# Fitting an antibody Fv to a Pediococcus head-tail adaptor protein

On the head-tail adaptor protein from Pediococcus, this antibody Fv covers a surface made of strands, their neighboring loops and a helix. The structures shown are computed, and every change in binding is a prediction, not a measurement.

Target sequence: MKGINYSRLDFKIELGNQELTNKVNPNTGERVSDFVAKRKIWAAQWSFTVNQNLSLQGLGIKNAVGFVIRHKSLIEQYTYVKYGSELYRIQNIDVDDGSQSNGFDLITCTKEVINHA

Starting Fv: VH: QVQLVQSGAEVKKPGSSVKVSCKASGGTFRNYAISWVRQAPGQGLEWMGGILLYLEATNYAQKFQGRVTITADESTSTAYMELSSLRSEDTAVYYCARHNGPFGPRGASGGFDLGIWGQGTTVTVSS VL: QSALTQPASVSASPGQSITISCTGTSSDIGRLNLVSWYQQHPGKAPKLLIFDVNQRPSGVSHRFSGSKSGNTASLTISGLQAEDEADYYCASSTFTMRQVFGTGTKVTVL

Predicted starting complex, target first:
């Protein structure tokens, strides 16, 4: 009957995208793309089993990291999660199709290795 | 050995509600998820919703959204499913089932298959 | 969400092998390897036979095996026995507990 116990979603993550910033690369003069947070939400970590990781590997997702959040609408527009100093690429979001209740979403990510081209 | 024992059969009138209980014995209750699945006479299995006990959070099938409420009482190791605004089409056997694998403080570490089933509760909705 | 498609019935003689298909879409069977199979005898609760496409729970006979190709999962029962006469359901799961069950297959042992 009580509301959901947010203490069990015990850390925050940031959802957002890579966007051009006002920062400029001093060597090239070009604007730098960087992560720009759009939402900050409570989460819990999701640990995938070996079989679940093999299933995800079949979809091209290696070394997956999961974040469980309360269902939020319009999160599919974000492509990155930031947690602490780490940046994660969103590979998939399992959302409750058509539900707006107290459902959960699972954000499946991989740790981002940022390479300069 | 973990067992799920459900409450007894119910006969209900249209427009009323039913609340079915599902008591778990053996093992840690809080670290698991419980789903409710129904089966109308001569029909297949239909998932209604579930509760992830560690996070105290529920997901419902869209068909039942607004009519079903799934709750749990950790102190008695009992899950509940309440279905309101009953219709004759809600006549079915209602099963609780526990998902395999614990859903502990570090998230899910097991499967999402339904490994342990209750015996079923027959609910008959008739005028 | 539409149910996964299974044949309505399959029959064979004792000792033979049968295969039950379970066809979904790229959004369910074809998306994740979270496919399960359940056996249900008349008047009884379902029993888990196969999880994660091809894994058997402890205590389930090696005569039951599972596989998946594309959007179709399969359950094979080898060495068919009289007690295998039951209804069989596949299911596709998500990481958010959601289950989509198949239409069910009645297996008859001749």
């Amino acid at each position: 009957m009580k509301g959901i116990n947010y203490s069990r979603l015990d850390f925050k993550i940031e959802l957002g995208n890579q966007e051009l910033t006002n920062k400029v690369n001093p060597n090239t003069g070009e604007r730098v793309s960087d992560f720009v947070a759009k939402r900050k939400i409570w989460a819990a970590q999701w640990s995938f089993t070996v079989n679940q990781n093999l299933s995800l590997q079949g979809l091209g997702i290696k070394n997956a990291v999961g974040f469980v959040i309360r269902h939020k609408s319009l999160i599919e527009q974000y492509t990155y999660v930031k947690y602490g100093s780490e940046l994660y690429r969103i590979q998939n979001i399992d959302v409750d199709d058509g539900s707006q209740s107290n459902g959960f979403d699972l954000i499946t990510c991989t740790k981002e290795v940022i390479n300069h081209a | 050995q973990v067992q799920l024992v459900q409450s007894g059969a119910e006969v209900k009138k249209p427009g009323s509600s039913v609340k079915v209980s599902c008591k778990a014995s053996g093992g840690t209750f809080r670290n698991y998820a419980i789903s409710w699945v129904r089966q109308a006479p001569g029909q297949g299995l239909e998932w209604m919703g579930g509760i992830l006990l560690y996070l105290e959070a529920t997901n419902y099938a869209q068909k039942f959204q607004g009519r079903v409420t799934i709750t749990a009482d950790e102190s008695t190791s009992t899950a509940y499913m309440e279905l309101s605004s009953l219709r004759s089409e809600d006549t079915a056997v209602y099963y609780c089932a526990r998902h395999n694998g614990p859903f502990g403080p570090r998230g899910a570490s097991g499967g999402f298959d339904l490994g342990i089933w209750g015996q079923g509760t027959t609910v008959t909705v008739s005028s | 969400q539409s149910a996964l498609t299974q044949p309505a019935s399959v029959s064979a003689s004792p000792g033979q092998s049968i295969t039950i298909s379970c066809t979904g879409t790229s959004s369910d069977i074809g998306r994740l390897n979270l496919v399960s199979w359940y056996q249900q005898h008349p008047g009884k609760a379902p029993k888990l036979l196969i999880f994660d496409v091809n894994q058997r729970p402890s205590g389930v006979s090696h005569r039951f095996s599972g596989s998946k190709s594309g959007n179709t999962a399969s359950l094979t029962i080898s060495g068919l026995q009289a007690e295998d006469e039951a209804d069989y359901y596949c299911a596709s799961s998500t990481f958010t507990m959601r289950q989509v069950f198949g239409t069910g297959t009645k297996v008859t042992v001749l």

Binder residues carry H: for the heavy chain or L: for the light chain, while target residues have no prefix. Numbering runs sequentially along each chain. Each step alters the working design, the best one so far.

## The light chain near Phe48 and Gln52

The first step, H:Ala57Val + L:Phe95His, ranks lower than the start. Originally, H:Ala57 rests on Phe104, and L:Phe95 sits against Phe48, Gln52 and Leu106. The variant has no reliable pose, so its contacts are unknown. Polar histidine may suit this largely hydrophobic patch poorly, but either substitution could be responsible.

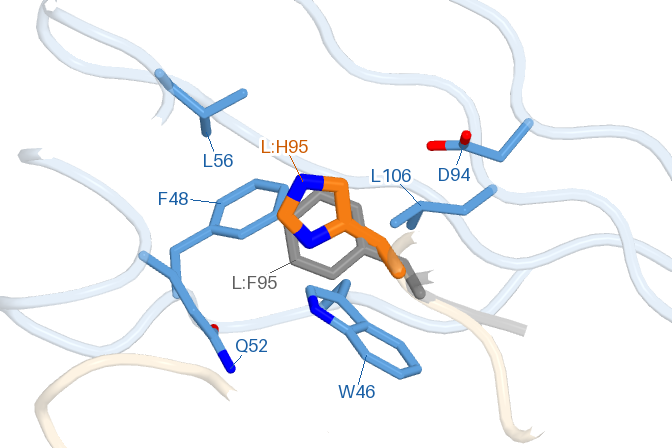
L:Phe95His, laid onto the earlier pose near Phe48, Gln52 and Leu106, with the old side chain gray, the new one orange and target residues blue. In every panel, a dashed line is a polar contact in that particular model; the text follows the consensus of the predictions, so the two can differ.

L:Leu32Val + L:Phe95Ile is predicted to diminish binding. L:Leu32 only grazes the helix at Ser55, Leu56 and Leu59, and the variant cannot be placed with confidence. Both new side chains are nonpolar, so their size or branching may be the problem.

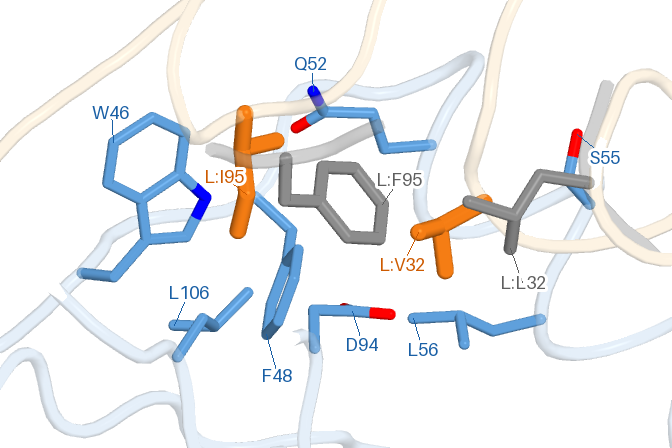
L:Leu32Val + L:Phe95Ile beside Phe48, Gln52, Ser55 and Leu56.

## Around Arg8, Phe104 and the helix

H:Tyr54Phe + H:Arg106Phe ranks about level with the start and is not kept. H:Phe54 retains the backbone hydrogen bond to Arg8 but loses tyrosine's packing there. H:Phe106 makes a backbone hydrogen bond to Ser47, where arginine had no stable contact. The gain and loss may cancel.

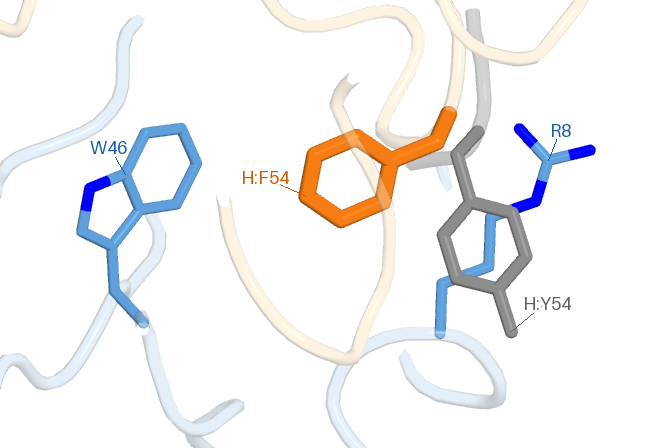
H:Tyr54Phe with Arg8 and Trp46.

With L:Leu34Gln + L:Phe95Tyr, the design scores below the start. Both original residues lie against Gln52, and both replacements add polar groups, which are costly to bury without a partner. That explanation is tentative, since no dependable pose emerges.

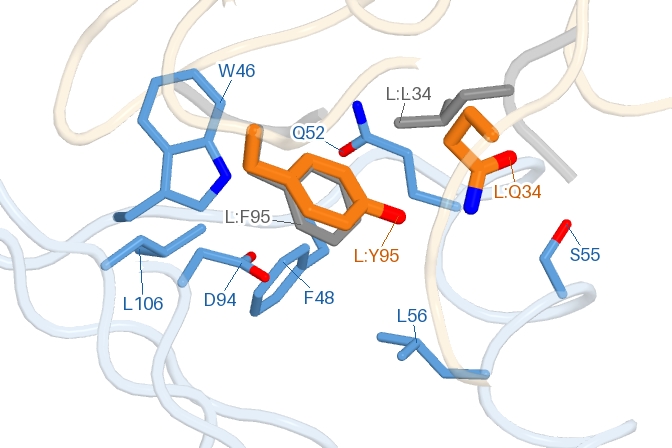
L:Leu34Gln + L:Phe95Tyr near Phe48, Gln52 and Leu106.

H:Glu56Gly + H:Ala57Leu + L:Phe95Leu is predicted to boost binding greatly and becomes the working design. H:Leu57 reaches Leu9 and Arg70 as well as Phe104, while L:Leu95 keeps the partners of the ring it replaces. Nearby, H:Leu52 gains Trp46 and H:Leu55 loses Leu9. Glycine gives up the glutamate's salt bridge to Arg8, so fuller hydrophobic packing may outweigh that charge pair, although no single substitution can take the credit.

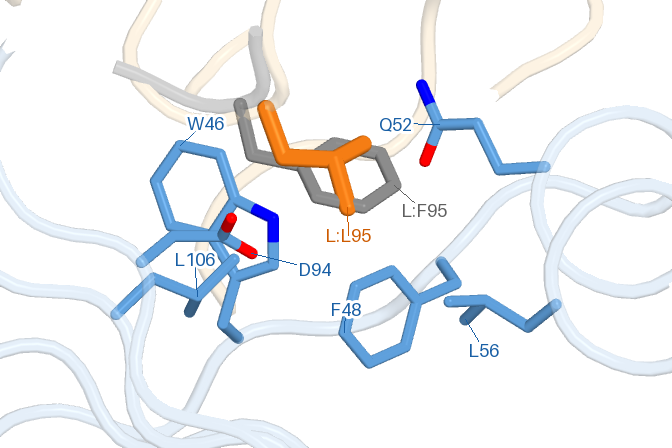
L:Phe95Leu among Trp46, Phe48, Gln52 and Leu106.

Next, H:Leu55Phe + L:Gln55Tyr ranks higher and is carried forward. Where leucine lay only against Arg8, H:Phe55 also covers Leu9 and Ala44. L:Tyr55 settles on Asn51, which glutamine hardly reached. Hydrogen bonds also appear from H:Thr58 to the Asn102 backbone and from H:Gln65 to the Gly98 backbone. The broad aromatic rings plausibly fill space that was left open.

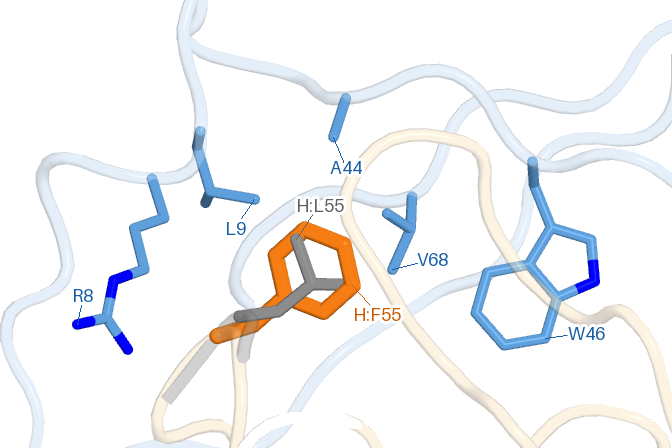
H:Leu55Phe beside Arg8, Leu9 and Ala44.

## CDR-H2 against Trp46 and Phe104

H:Arg30Ser + H:Leu52Phe + L:Tyr55Lys scores far below the working design. Serine removes a positive charge near Arg8, which ought to ease repulsion. However, L:Lys55 nearly lets go of Asn51, and a backbone hydrogen bond from H:Arg106 to Ser47 disappears. H:Phe52 touches Trp46 and Phe104 just as leucine did. Its ring may crowd them, though the contacts do not show this.

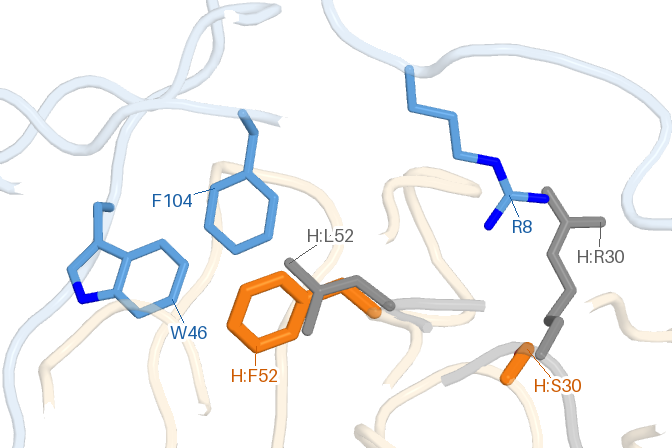
H:Arg30Ser + H:Leu52Phe with Arg8, Trp46 and Phe104.

The pair H:Leu57Gln + L:Arg31Lys is predicted to diminish binding sharply. In the working design, H:Leu57 leans on Arg70 and Phe104, and L:Arg31 forms a salt bridge with Asp94. The variant's pose is uncertain. An amide may be a poor partner for Phe104, and lysine's shorter reach could also matter.

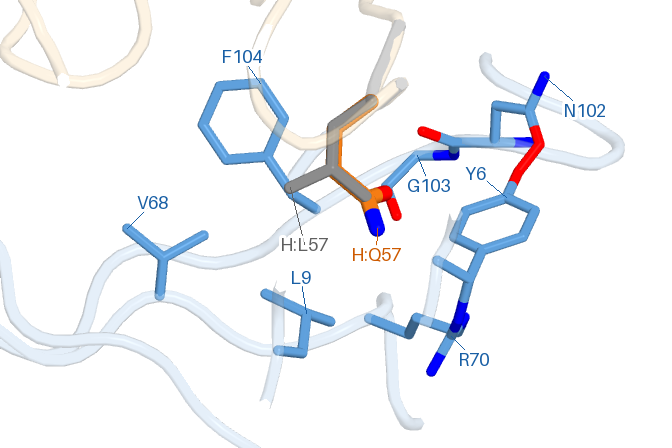
H:Leu57Gln near Leu9, Arg70 and Phe104.

H:Leu57Tyr + L:Thr96Asn leaves the ranking essentially unchanged and is set aside. The pose shifts, with H:Tyr57 keeping Phe104 but trading Arg70 for Asn102 and Gly103. L:Asn96 exchanges Asp94 for Asp96 and adds a hydrogen bond to the Phe104 backbone. Elsewhere, H:Phe55 swaps Ala44 for Phe104 and H:Leu52 loses Trp46. This looks like a different fit of similar quality.

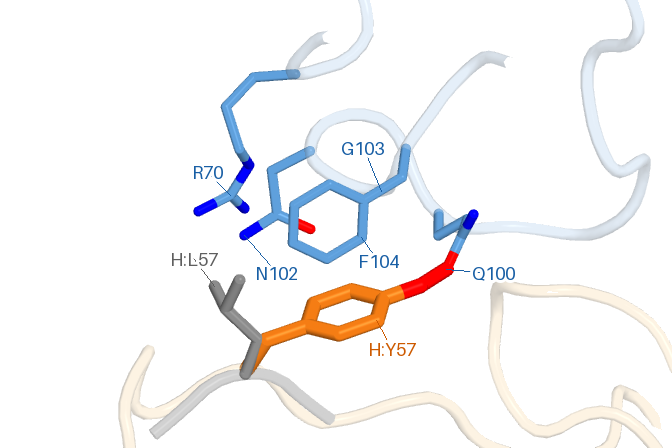
H:Leu57Tyr by Asn102, Gly103 and Phe104, with the old binder laid onto the new pose.

## CDR-H3, CDR-L3 and their neighbors

H:Ala108Ser + H:Phe112Val scores above the working design and replaces it. Both old side chains lay on Trp46, and H:Ala108 shared a backbone hydrogen bond with Ser47. Now H:Ser108 merely brushes Ser47, and H:Val112 Gln52. Meanwhile L:Arg31 and L:Leu32 gain Leu59 and L:Thr96 gains Leu106, although the Asp94 salt bridge and Gly98 hydrogen bond are lost. The local contacts do not explain the gain; perhaps a reshaped CDR-H3 lets the light chain sit closer.

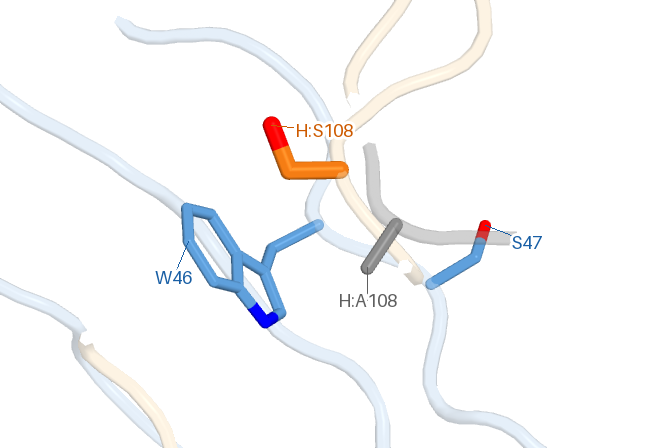
H:Ala108Ser next to Trp46 and Ser47.

The step H:Leu57Phe + L:Leu95Ile + L:Arg98Lys ranks lower. H:Phe57 adds contacts with Val68, Ile69 and Arg70, and L:Ile95 with Trp46 and Leu56. Yet L:Lys98 loses arginine's salt bridges to Asp96 and Asp97, while L:Arg31 leaves Leu59 and L:Met97 leaves Phe104. Arginine's broad guanidinium can span neighboring carboxylates, and losing it may cost more than the added packing returns.

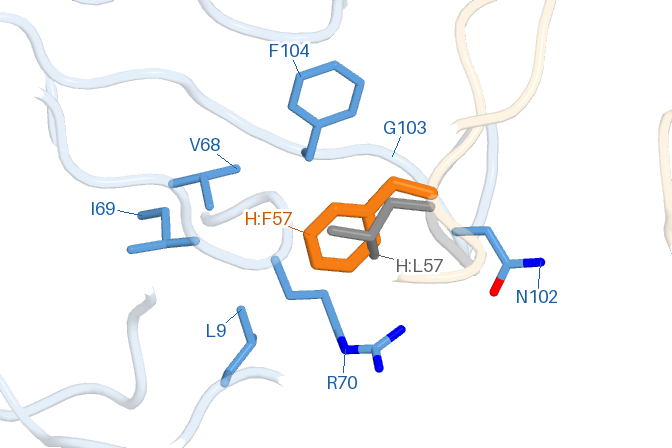
H:Leu57Phe among Leu9, Val68, Ile69, Arg70 and Phe104.

H:Arg30Ser + H:Gly110Met makes little difference to predicted binding, so the working design stands. The like charge near Arg8 goes, and H:Met110 reaches Trp46 while preserving the backbone hydrogen bond to Gln52. H:Ser109 gains Thr49, but H:Phe103 loses Trp46, suggesting that methionine simply takes over that contact.

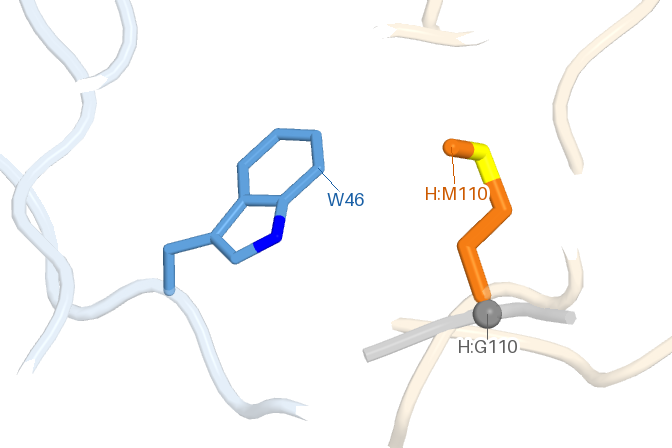
H:Gly110Met beside Trp46.

H:Arg30Ser + H:Leu52Tyr + H:Ser108Asp ranks far lower. The contacts offer little explanation: H:Tyr52 still meets Trp46 and Phe104, and H:Asp108 skims Ser47 as serine did. Because H:Arg30Ser is tolerated in the previous step, suspicion falls on its companions. Both aromatic replacements of H:Leu52 accompany large drops, which hints at limited room, though the aspartate may contribute here.

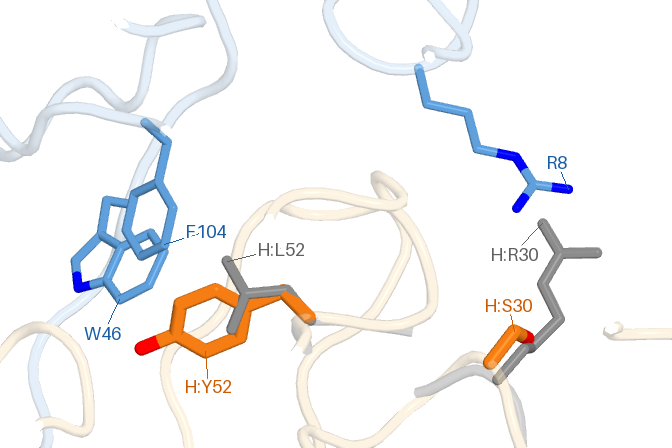
H:Arg30Ser + H:Leu52Tyr with Arg8, Trp46 and Phe104.

## The helix and the loop before it

With H:Leu53Ile + L:Tyr55Arg, the design scores about the same, and neither substitution is retained. H:Ile53 loses a faint contact with Arg8. L:Arg55 reproduces tyrosine's packing and hydrogen bond at Asn51, which may be why it is tolerated. Elsewhere, H:Gln65 gains Ser99 and L:Asp52 stops packing against Asn51.

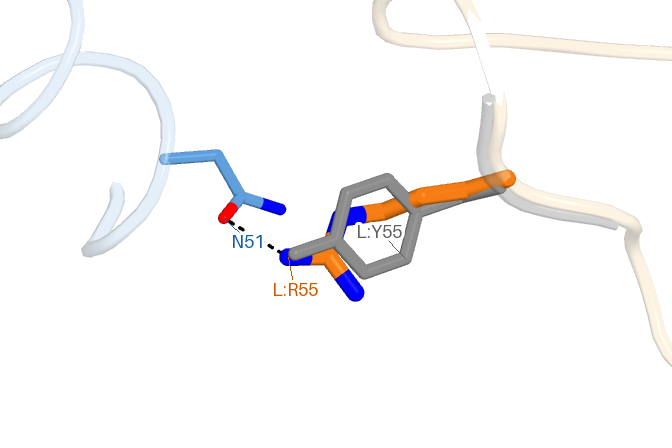
L:Tyr55Arg next to Asn51.

H:Gly56Ser + L:Leu32Asp is predicted to diminish binding substantially. L:Leu32 covers Ser55 and Leu59 in the working design, whereas H:Gly56 scarcely meets Asn5 and Asn102. No trustworthy pose is found for the variant. A carboxylate against Leu59 is probably unfavorable, and serine may also restrict a backbone shape that glycine allows.

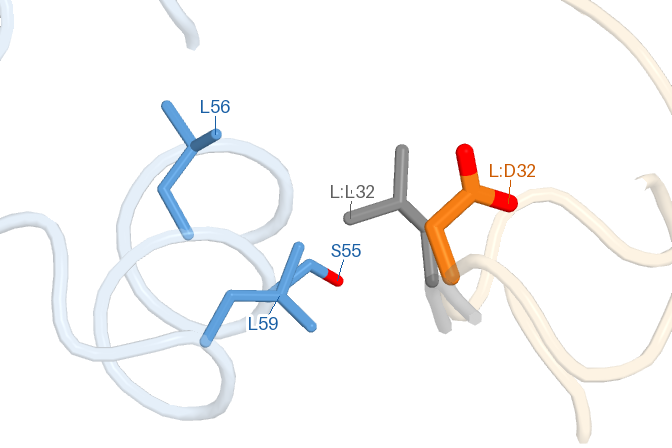
L:Leu32Asp beside Ser55, Leu56 and Leu59.

H:Arg30Trp + H:Ser109Lys ranks on a par with the working design and is not adopted. Tryptophan removes the like charge but hardly engages Arg8. H:Lys109 replaces serine's packing against Ser47 with glancing contacts at Ser47 and Thr49, and H:Tyr60 loses Gln100. Neither larger side chain appears to find a useful partner.

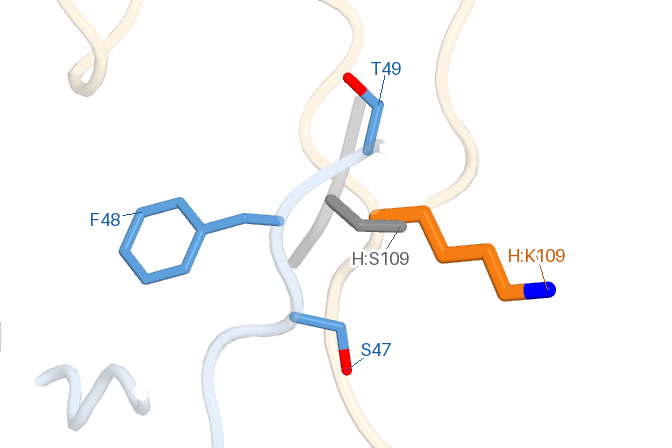
H:Ser109Lys near Ser47, Phe48 and Thr49.

## The whole interface

The best design carries H:Leu55Phe + H:Glu56Gly + H:Ala57Leu + H:Ala108Ser + H:Phe112Val + L:Gln55Tyr + L:Phe95Leu. It ranks far higher than the start, and its interface is predicted with confidence.

Final Fv: VH: QVQLVQSGAEVKKPGSSVKVSCKASGGTFRNYAISWVRQAPGQGLEWMGGILLYFGLTNYAQKFQGRVTITADESTSTAYMELSSLRSEDTAVYYCARHNGPFGPRGSSGGVDLGIWGQGTTVTVSS VL: QSALTQPASVSASPGQSITISCTGTSSDIGRLNLVSWYQQHPGKAPKLLIFDVNYRPSGVSHRFSGSKSGNTASLTISGLQAEDEADYYCASSTLTMRQVFGTGTKVTVL

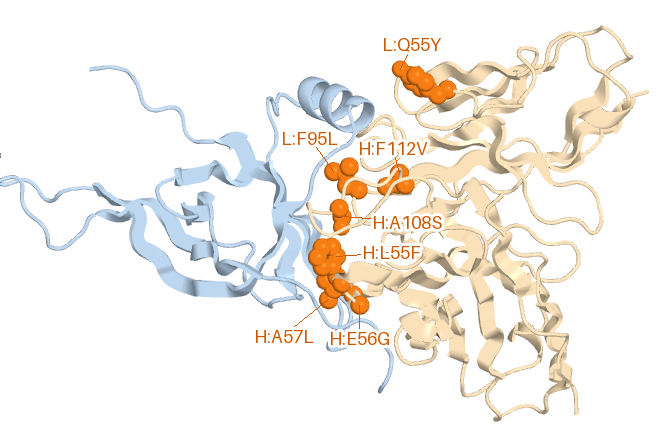
The final complex, with the target pale blue, the binder pale orange and side chains that differ from the start as orange spheres.

The predictions favor well-fitted hydrophobic side chains over Leu9, Trp46, Phe48, Phe104 and Leu106. H:Leu52, H:Leu57 and L:Leu95 supply these, with the ring of H:Phe55 spanning Arg8, Leu9 and Ala44 and a flexible H:Gly56 beside it. They also favor nonpolar L:Leu32 against the helix, L:Arg98 opposite Asp96 and Asp97, and a tyrosine or arginine at L:55 that both packs and hydrogen-bonds with Asn51. In CDR-H3, the compact pair H:Ser108 and H:Val112 is preferred.

Since substitutions always come in groups, the cautions are inferences. The predictions weigh against aromatic rings at H:52, glutamine at H:57, aspartate at L:32, polar rings or isoleucine at L:95, and lysine at L:55 or L:98. Removing the positive charge at H:30 shows no clear benefit. Overall, they favor filling the hydrophobic surface without crowding it, while keeping the salt bridges to the target's acidic loop.